The target is an O-methyltransferase domain-containing protein from Eurotiomycetidae.

Target sequence: MTLSPTDIAKCGGSGGFAPMAIAEAYPNLNFVVQGQEHTITEETKAAVPQHLKSRVRLEVHDLLKPQTVVADVYFFRWVFHGFAEKYAIEVLRALTPVLKKGAKVVVNDGVIPEAGSEQYRRKGLHDWIGLFKVADPRFKLLNAWKPPKSTIWFVEAEWQP

Starting minibinder: MSLFEKYFKIRKKEKNEDGSESVIFEAKDISDSDAEELLYLQYLIPRIPNENLEVDIYTEGGSFFLEIKKI

Predicted starting complex, target first:
């Protein structure tokens, strides 16, 4: 592969297993894993093999605080499931100071909180379009799909400033 | 690829009616939580240039399966 390196920020999550496994198989992918203080420990950082330390980094980050990592893809798995709409909007807006033109925001989730509701509900395509548009109209939803046997959706938006 | 060889075993290879080929892997030597974390491969793998791959990850009979379909 002769591609430029692709920088992926895994936003929210339990550890570095998948980033390490993927980085091992795909040398053009670089990862920053962001998680809570109880997840990103000296033990989890030490678990990164020496040959991957230049391409897989773990750090503590509060998703509601301004993002500090510049990446090509910001990946959120099971993050928006836990937020009311107000906070989901805040997480998206926290990215804007560092977003490069063409950066992707990818959500692996099936639920967007509705306005004024504390209950989590399934969301259709237009609900996701609405969430990104309310956060910032420069987010353009590119795709929403579910692989045939999977029960969880992917939603992909692009930053088009 | 070391990811698939280390944590999965090949369960089945098949050629689909549309001409695509699938390799189905069954999880081994991997916790349920780690297997579940690999779900974002469904996004990443198809975007690797020159691969033309689709990925599906699912649970059947209490085991995790990964299907890689080359189109």

All structures and changes in binding described here are computer predictions, not lab measurements.

The first mutant, M1R+E37R+D56Q, edits the binder's N-terminus, second helix and third strand. The starting design has no reliable placement on the target, so what the old residues touch is unknown. Benchmarked against that design, the mutant ranks lower for predicted binding. It can't be placed either, and the starting design remains the current lead.

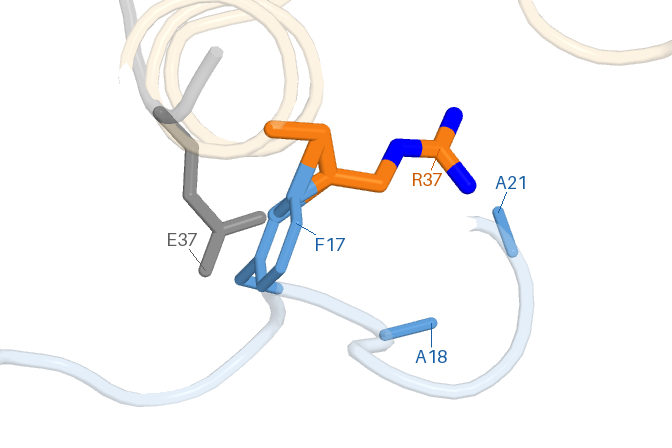
E37R near target F17, A18 and A21, with the old binder overlaid on the new pose (old side chain gray, new one orange, target residues blue). Each close-up shows one of several predicted models, with close polar atoms joined by dashes; only those that persist from model to model count as bonds in the text.

L41E+L44H replaces two leucines in the second helix. The mutant is predicted to bind the target worse. It has no dependable pose, so the loss of hydrophobic surface is only a possible reason.

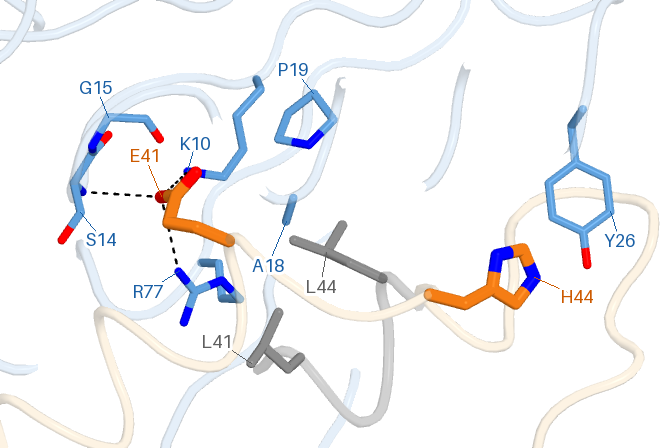
L41E+L44H near target A18, P19, Y26 and R77, old binder overlaid.

L44N+E67V puts a polar amide in that helix and removes a charge from the fourth strand. I'd call it a loser for predicted binding. There are no trustworthy contacts to explain why.

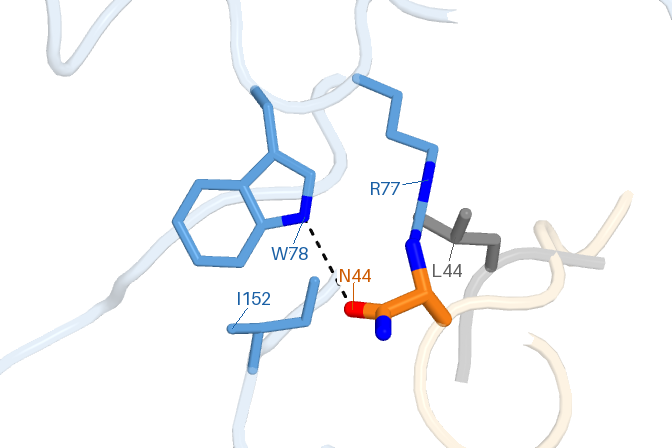
L44N near target R77, W78 and I152, old binder overlaid.

E36K+L44A+I57T reverses a charge and trims a leucine in the second helix, and makes the third strand more polar. If these edits are made, binding is expected to be poorer. The pose stays uncertain, but every mutant replacing binder L44 has lost, hinting that its hydrophobic bulk matters.

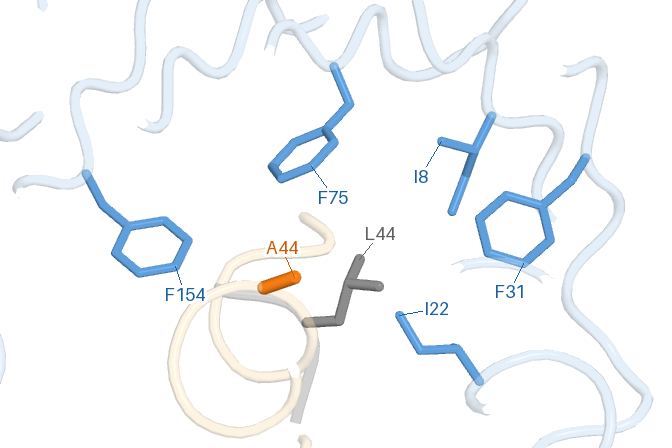
L44A near target I8, I22, F31, F75 and F154.

M1F+D34V+L39I places hydrophobic side chains at the N-terminus and in the second helix. Against the current lead, it ranks about equally for predicted binding. It still finds no clear position on the target and is set aside.

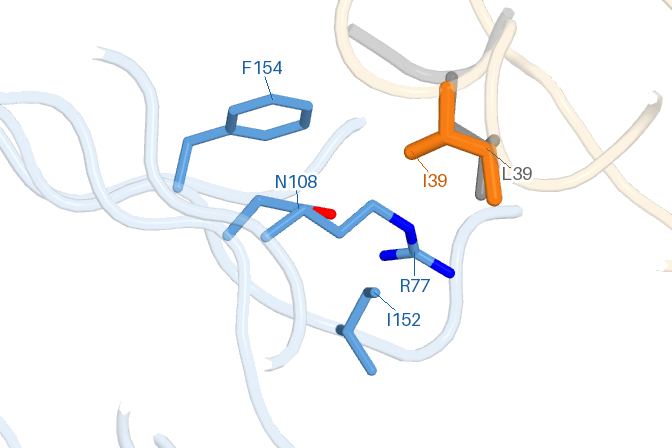
L39I near target R77, N108, I152 and F154.

D34R+Y43I+D56G swaps an acid and an aromatic ring in the second helix and removes a side chain from the third strand. The mutant is predicted to bind about as well as the current lead. It does settle into a pose: binder R34 lies against target F17, G56 grazes target P147 and P148, and I43 has no lasting partner. The edits are not kept.

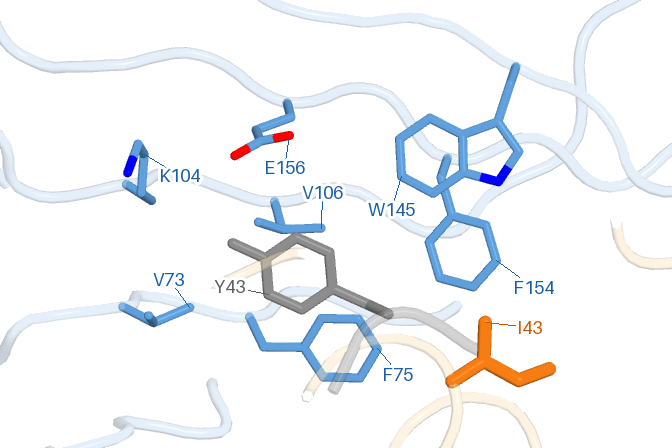
Y43I near target F75, V106, W145 and F154.

E37K+L38W+R47Y gives the second helix a charge reversal and two aromatic side chains. Going by the prediction, I'd call this a loss for binding. Without a credible pose, I can't tell whether charge or bulk is responsible.

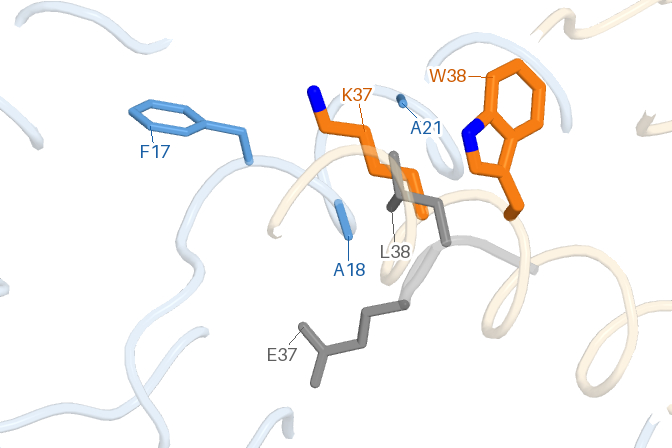
E37K+L38W near target F17, A18 and A21, old binder overlaid.

E36D+E37K+R47Q repeats that reversal, shortens the neighboring acid and neutralizes an arginine. With these edits, computed binding is poorer. No reliable contacts emerge, although all the mutants with a positive charge at binder position 37 have fallen behind.

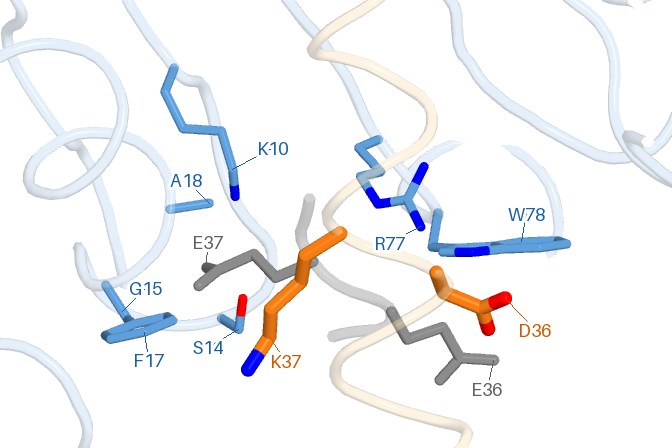
E36D+E37K near target K10, S14, R77 and W78.

D34P+L41Y+Y58F brings proline and tyrosine into the second helix and takes a hydroxyl off the third strand. Compared with the current lead, it ranks lower for predicted binding. Proline might disturb the helix, or tyrosine might be too large, but the pose is too uncertain to say.

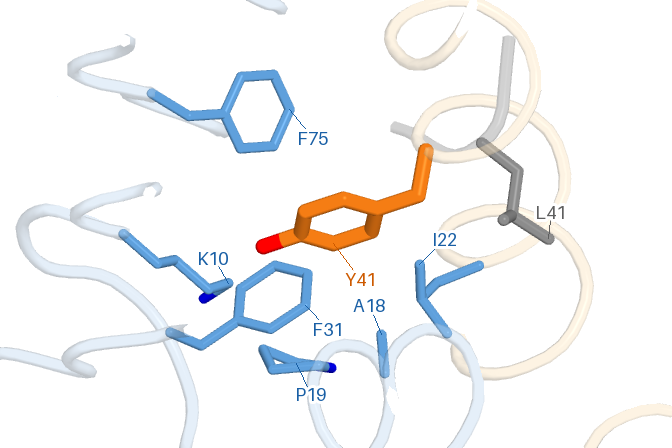
L41Y near target A18, P19, I22, F31 and F75.

F4W+Y7I+D34W changes two aromatics in the first helix and adds tryptophan to the second. This mutant is modelled as binding the target worse. It too lacks a convincing placement, leaving the result unexplained.

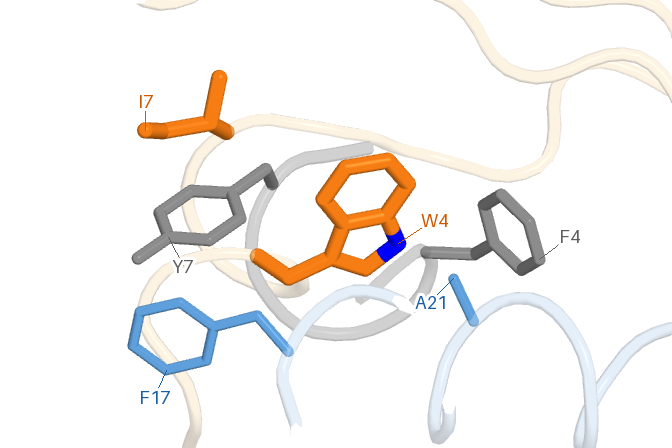
F4W+Y7I near target F17 and A21, old binder overlaid.

L38I+E51L reshapes a hydrophobic side chain in the second helix and replaces a loop acid with leucine. I'd call it a big winner for predicted binding, and it becomes the current lead. The binder now has a definite pose, with I38 resting on target A18 and A21, while L51 makes no consistent contact. Those small alanines plausibly leave room for isoleucine, which branches close to the backbone, but neither edit is tested alone.

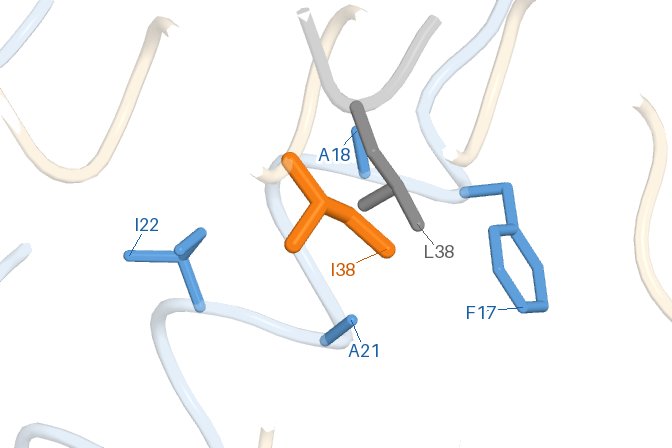
L38I near target F17, A18, A21 and I22.

I38E+D56E+E67W edits that isoleucine and two strand residues. In the current lead, binder D56 lies along target P147, P148 and K149, hydrogen-bonding to the lysine's backbone, and binder E67 forms a salt bridge with the same lysine. If these edits are made, binding is expected to be far poorer. The reliable pose disappears. Pressing a charge against two alanines is probably costly, and losing the salt bridge may add to the damage.

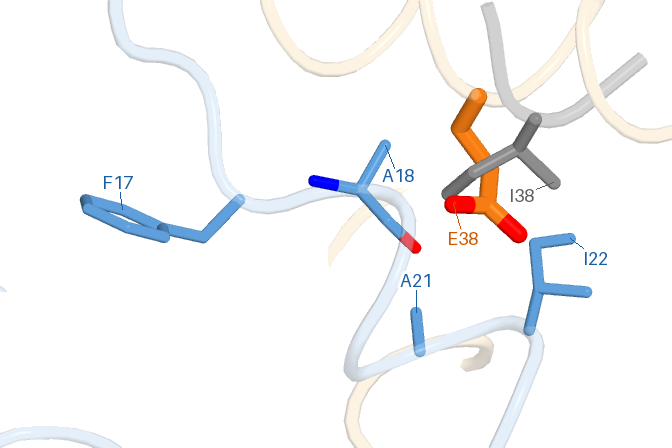
I38E near target F17, A18, A21 and I22.

E37D+Q42N+I48V shortens three side chains in the second helix by one carbon each. Binder E37 touches target A18 and R77 and pairs with target K10, Q42 hydrogen-bonds to target Y26, and I48 has no regular partner. Benchmarked against the current lead, the mutant ranks higher for predicted binding and takes its place.

D37 now forms a salt bridge with target R77 and a hydrogen bond with target S14. N42 keeps the bond to Y26 and also meets target I22, while V48 stays free. Elsewhere, binder I38 gains target F17, and binder Y40 gains target R77 and P147. Shorter side chains may let the helix sit more snugly, though the credit belongs to the set.

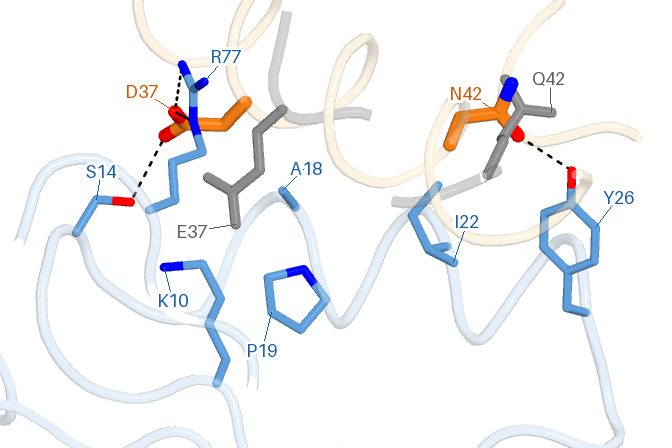
E37D+Q42N near target K10, S14, I22, Y26 and R77.

Next is L3I+Y40D+I71R. Binder L3, in the first helix, touches target A21, and the terminal I71 has no stable contact. Y40, in the second helix, nestles among target R77, N108, P147, I152 and F154 and hydrogen-bonds to S150. The mutant is predicted to bind worse.

The pose shifts, and I3 spreads across target F17, M20, A21 and P49, with a backbone hydrogen bond to E24. R71 remains unengaged. D40 keeps the S150 bond and forms a salt bridge with target R77, as binder E36 loses its own, but it no longer reaches N108, P147 or I152. A charge pair probably can't replace the ring's broad packing.

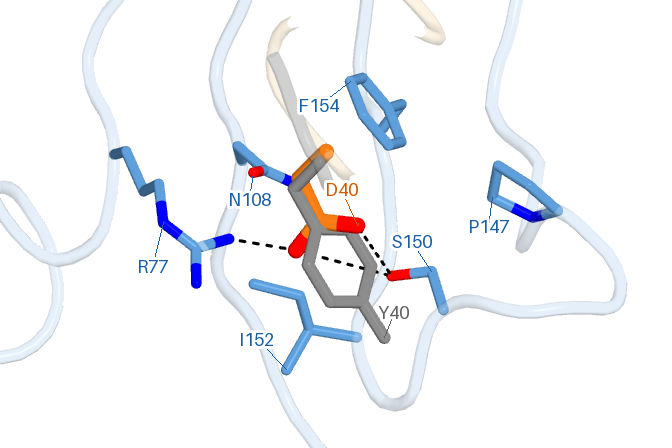
Y40D near target R77, N108, P147, S150, I152 and F154.

I30P+E36Q+Y40D combines the same tyrosine edit with changes to binder I30, a loop residue leaning on target F17, and E36, which pairs with target R77. I'd call it a heavy loser for predicted binding. The binder shifts again: P30 lets go of F17, Q36 only brushes R77, and D40 holds nothing but that arginine. Binder L41 and N42 also lose target F31 and I22, respectively. Giving up packing at several sites may explain the size of the drop.

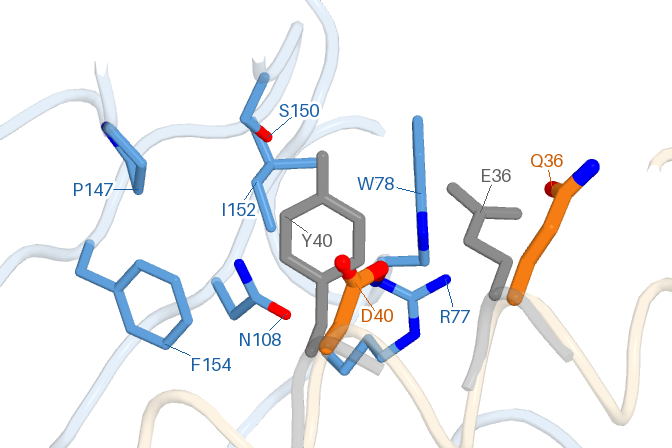
E36Q+Y40D near target R77, N108, P147 and F154.

L3I+S33E+P49S revisits the leucine touching target A21, along with binder S33 in the second helix and P49 in the following loop, neither of which has a steady partner. With these edits, binding is expected to be better, and the mutant becomes the current lead.

I3 covers target F17, M20 and A21 and makes a backbone hydrogen bond to E24. S49 hydrogen-bonds to target T6 and N28, while E33 just skims target S14. Binder S2, V48 and L51 pick up target E24, V73 and L3, respectively, although binder E36 loses its salt bridge. Serine can donate hydrogen bonds where proline cannot, so anchoring the loop may help alongside the wider packing of I3.

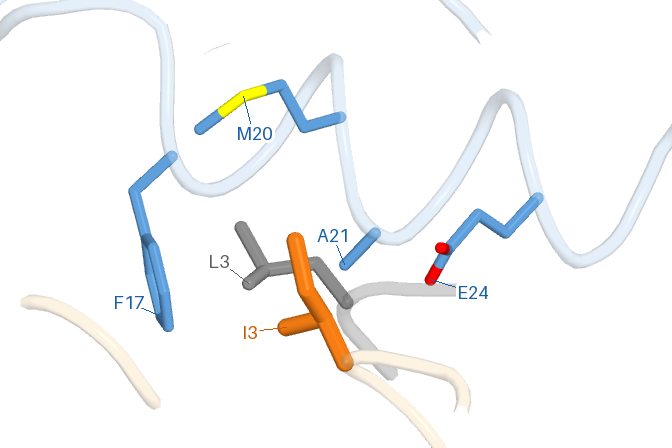
L3I near target F17, M20, A21 and E24, old binder overlaid.

K9R+E36Q changes a first-strand lysine with no lasting target contact and an acid that now only grazes target R77. Set against the current lead, it ranks about equally for predicted binding and is not kept. The new residues behave much like the old, though binder L44 loses touch with target W145. The charge at binder position 36 seems dispensable here.

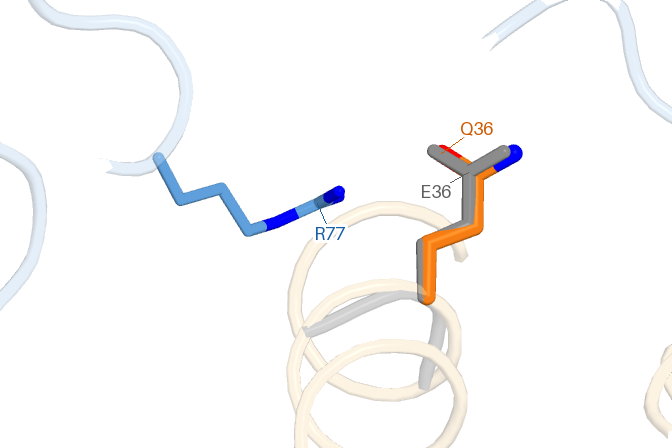
E36Q near target R77.

E36Q+L39M+Y40D edits that same marginal acid, the uninvolved L39, and the tyrosine seated between target R77, P147 and F154. The mutant is predicted to bind far worse. M39 reaches target K149, Q36 makes only glancing contacts, and D40 pairs with target R77 but loses P147 and I152. Binder S2 and I3 also slip off target E24. Y40D is never tested alone, but it loses in every combination while K9R+E36Q is neutral, making the missing ring the likeliest cause.

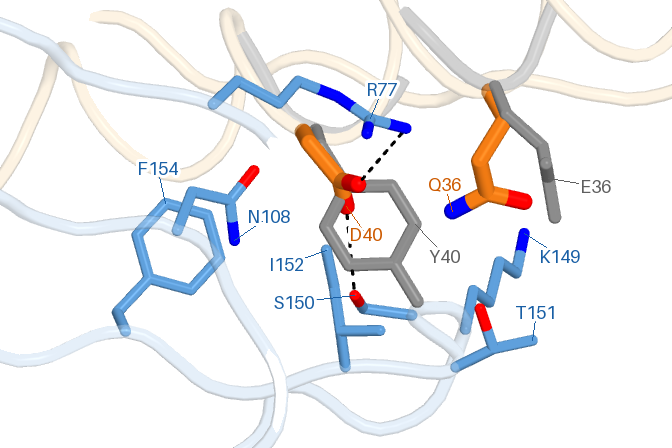
E36Q+Y40D near target R77, N108, K149, S150 and F154.

The best design overall carries L3I+S33E+E37D+L38I+Q42N+I48V+P49S+E51L. It has a confidently modelled interface and ranks far above the start for predicted binding.

Final sequence: MSIFEKYFKIRKKEKNEDGSESVIFEAKDISDEDAEDILYLNYLIPRVSNLNLEVDIYTEGGSFFLEIKKI

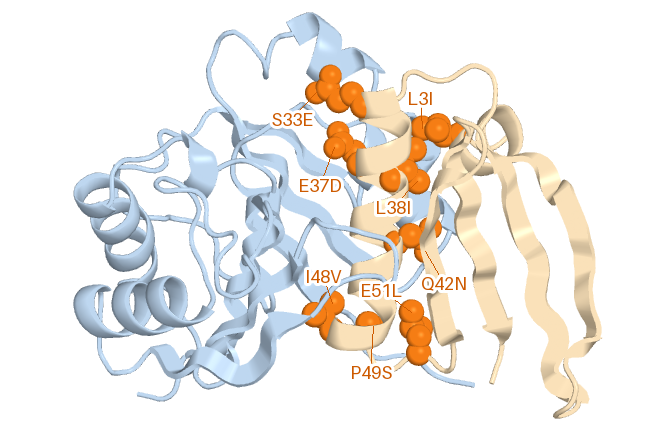
The final complex, with the target pale blue, the binder pale orange and side chains that differ from the start as orange spheres.

The predictions favor a binder whose second helix presents a broad hydrophobic face. Binder I38 fits against target F17, A18 and A21, and L41 and I45 gather around target I22. Binder Y43 and L44 cover target W145 and F154, while position 40 appears to need a large ring such as tyrosine to span target R77, P147 and I152. From outside that helix, binder I3, Y7 and I30 add nonpolar surface around target F17.

Around this core, the predictions favor short polar side chains: binder D37 for target S14 and R77, N42 for target Y26, and S49 for target T6 and N28. Since the edits always come in groups, the warnings are inferences too: avoid an acid at binder position 38 or 40, a positive charge at 37, and trading L41 or L44 for something smaller or more polar.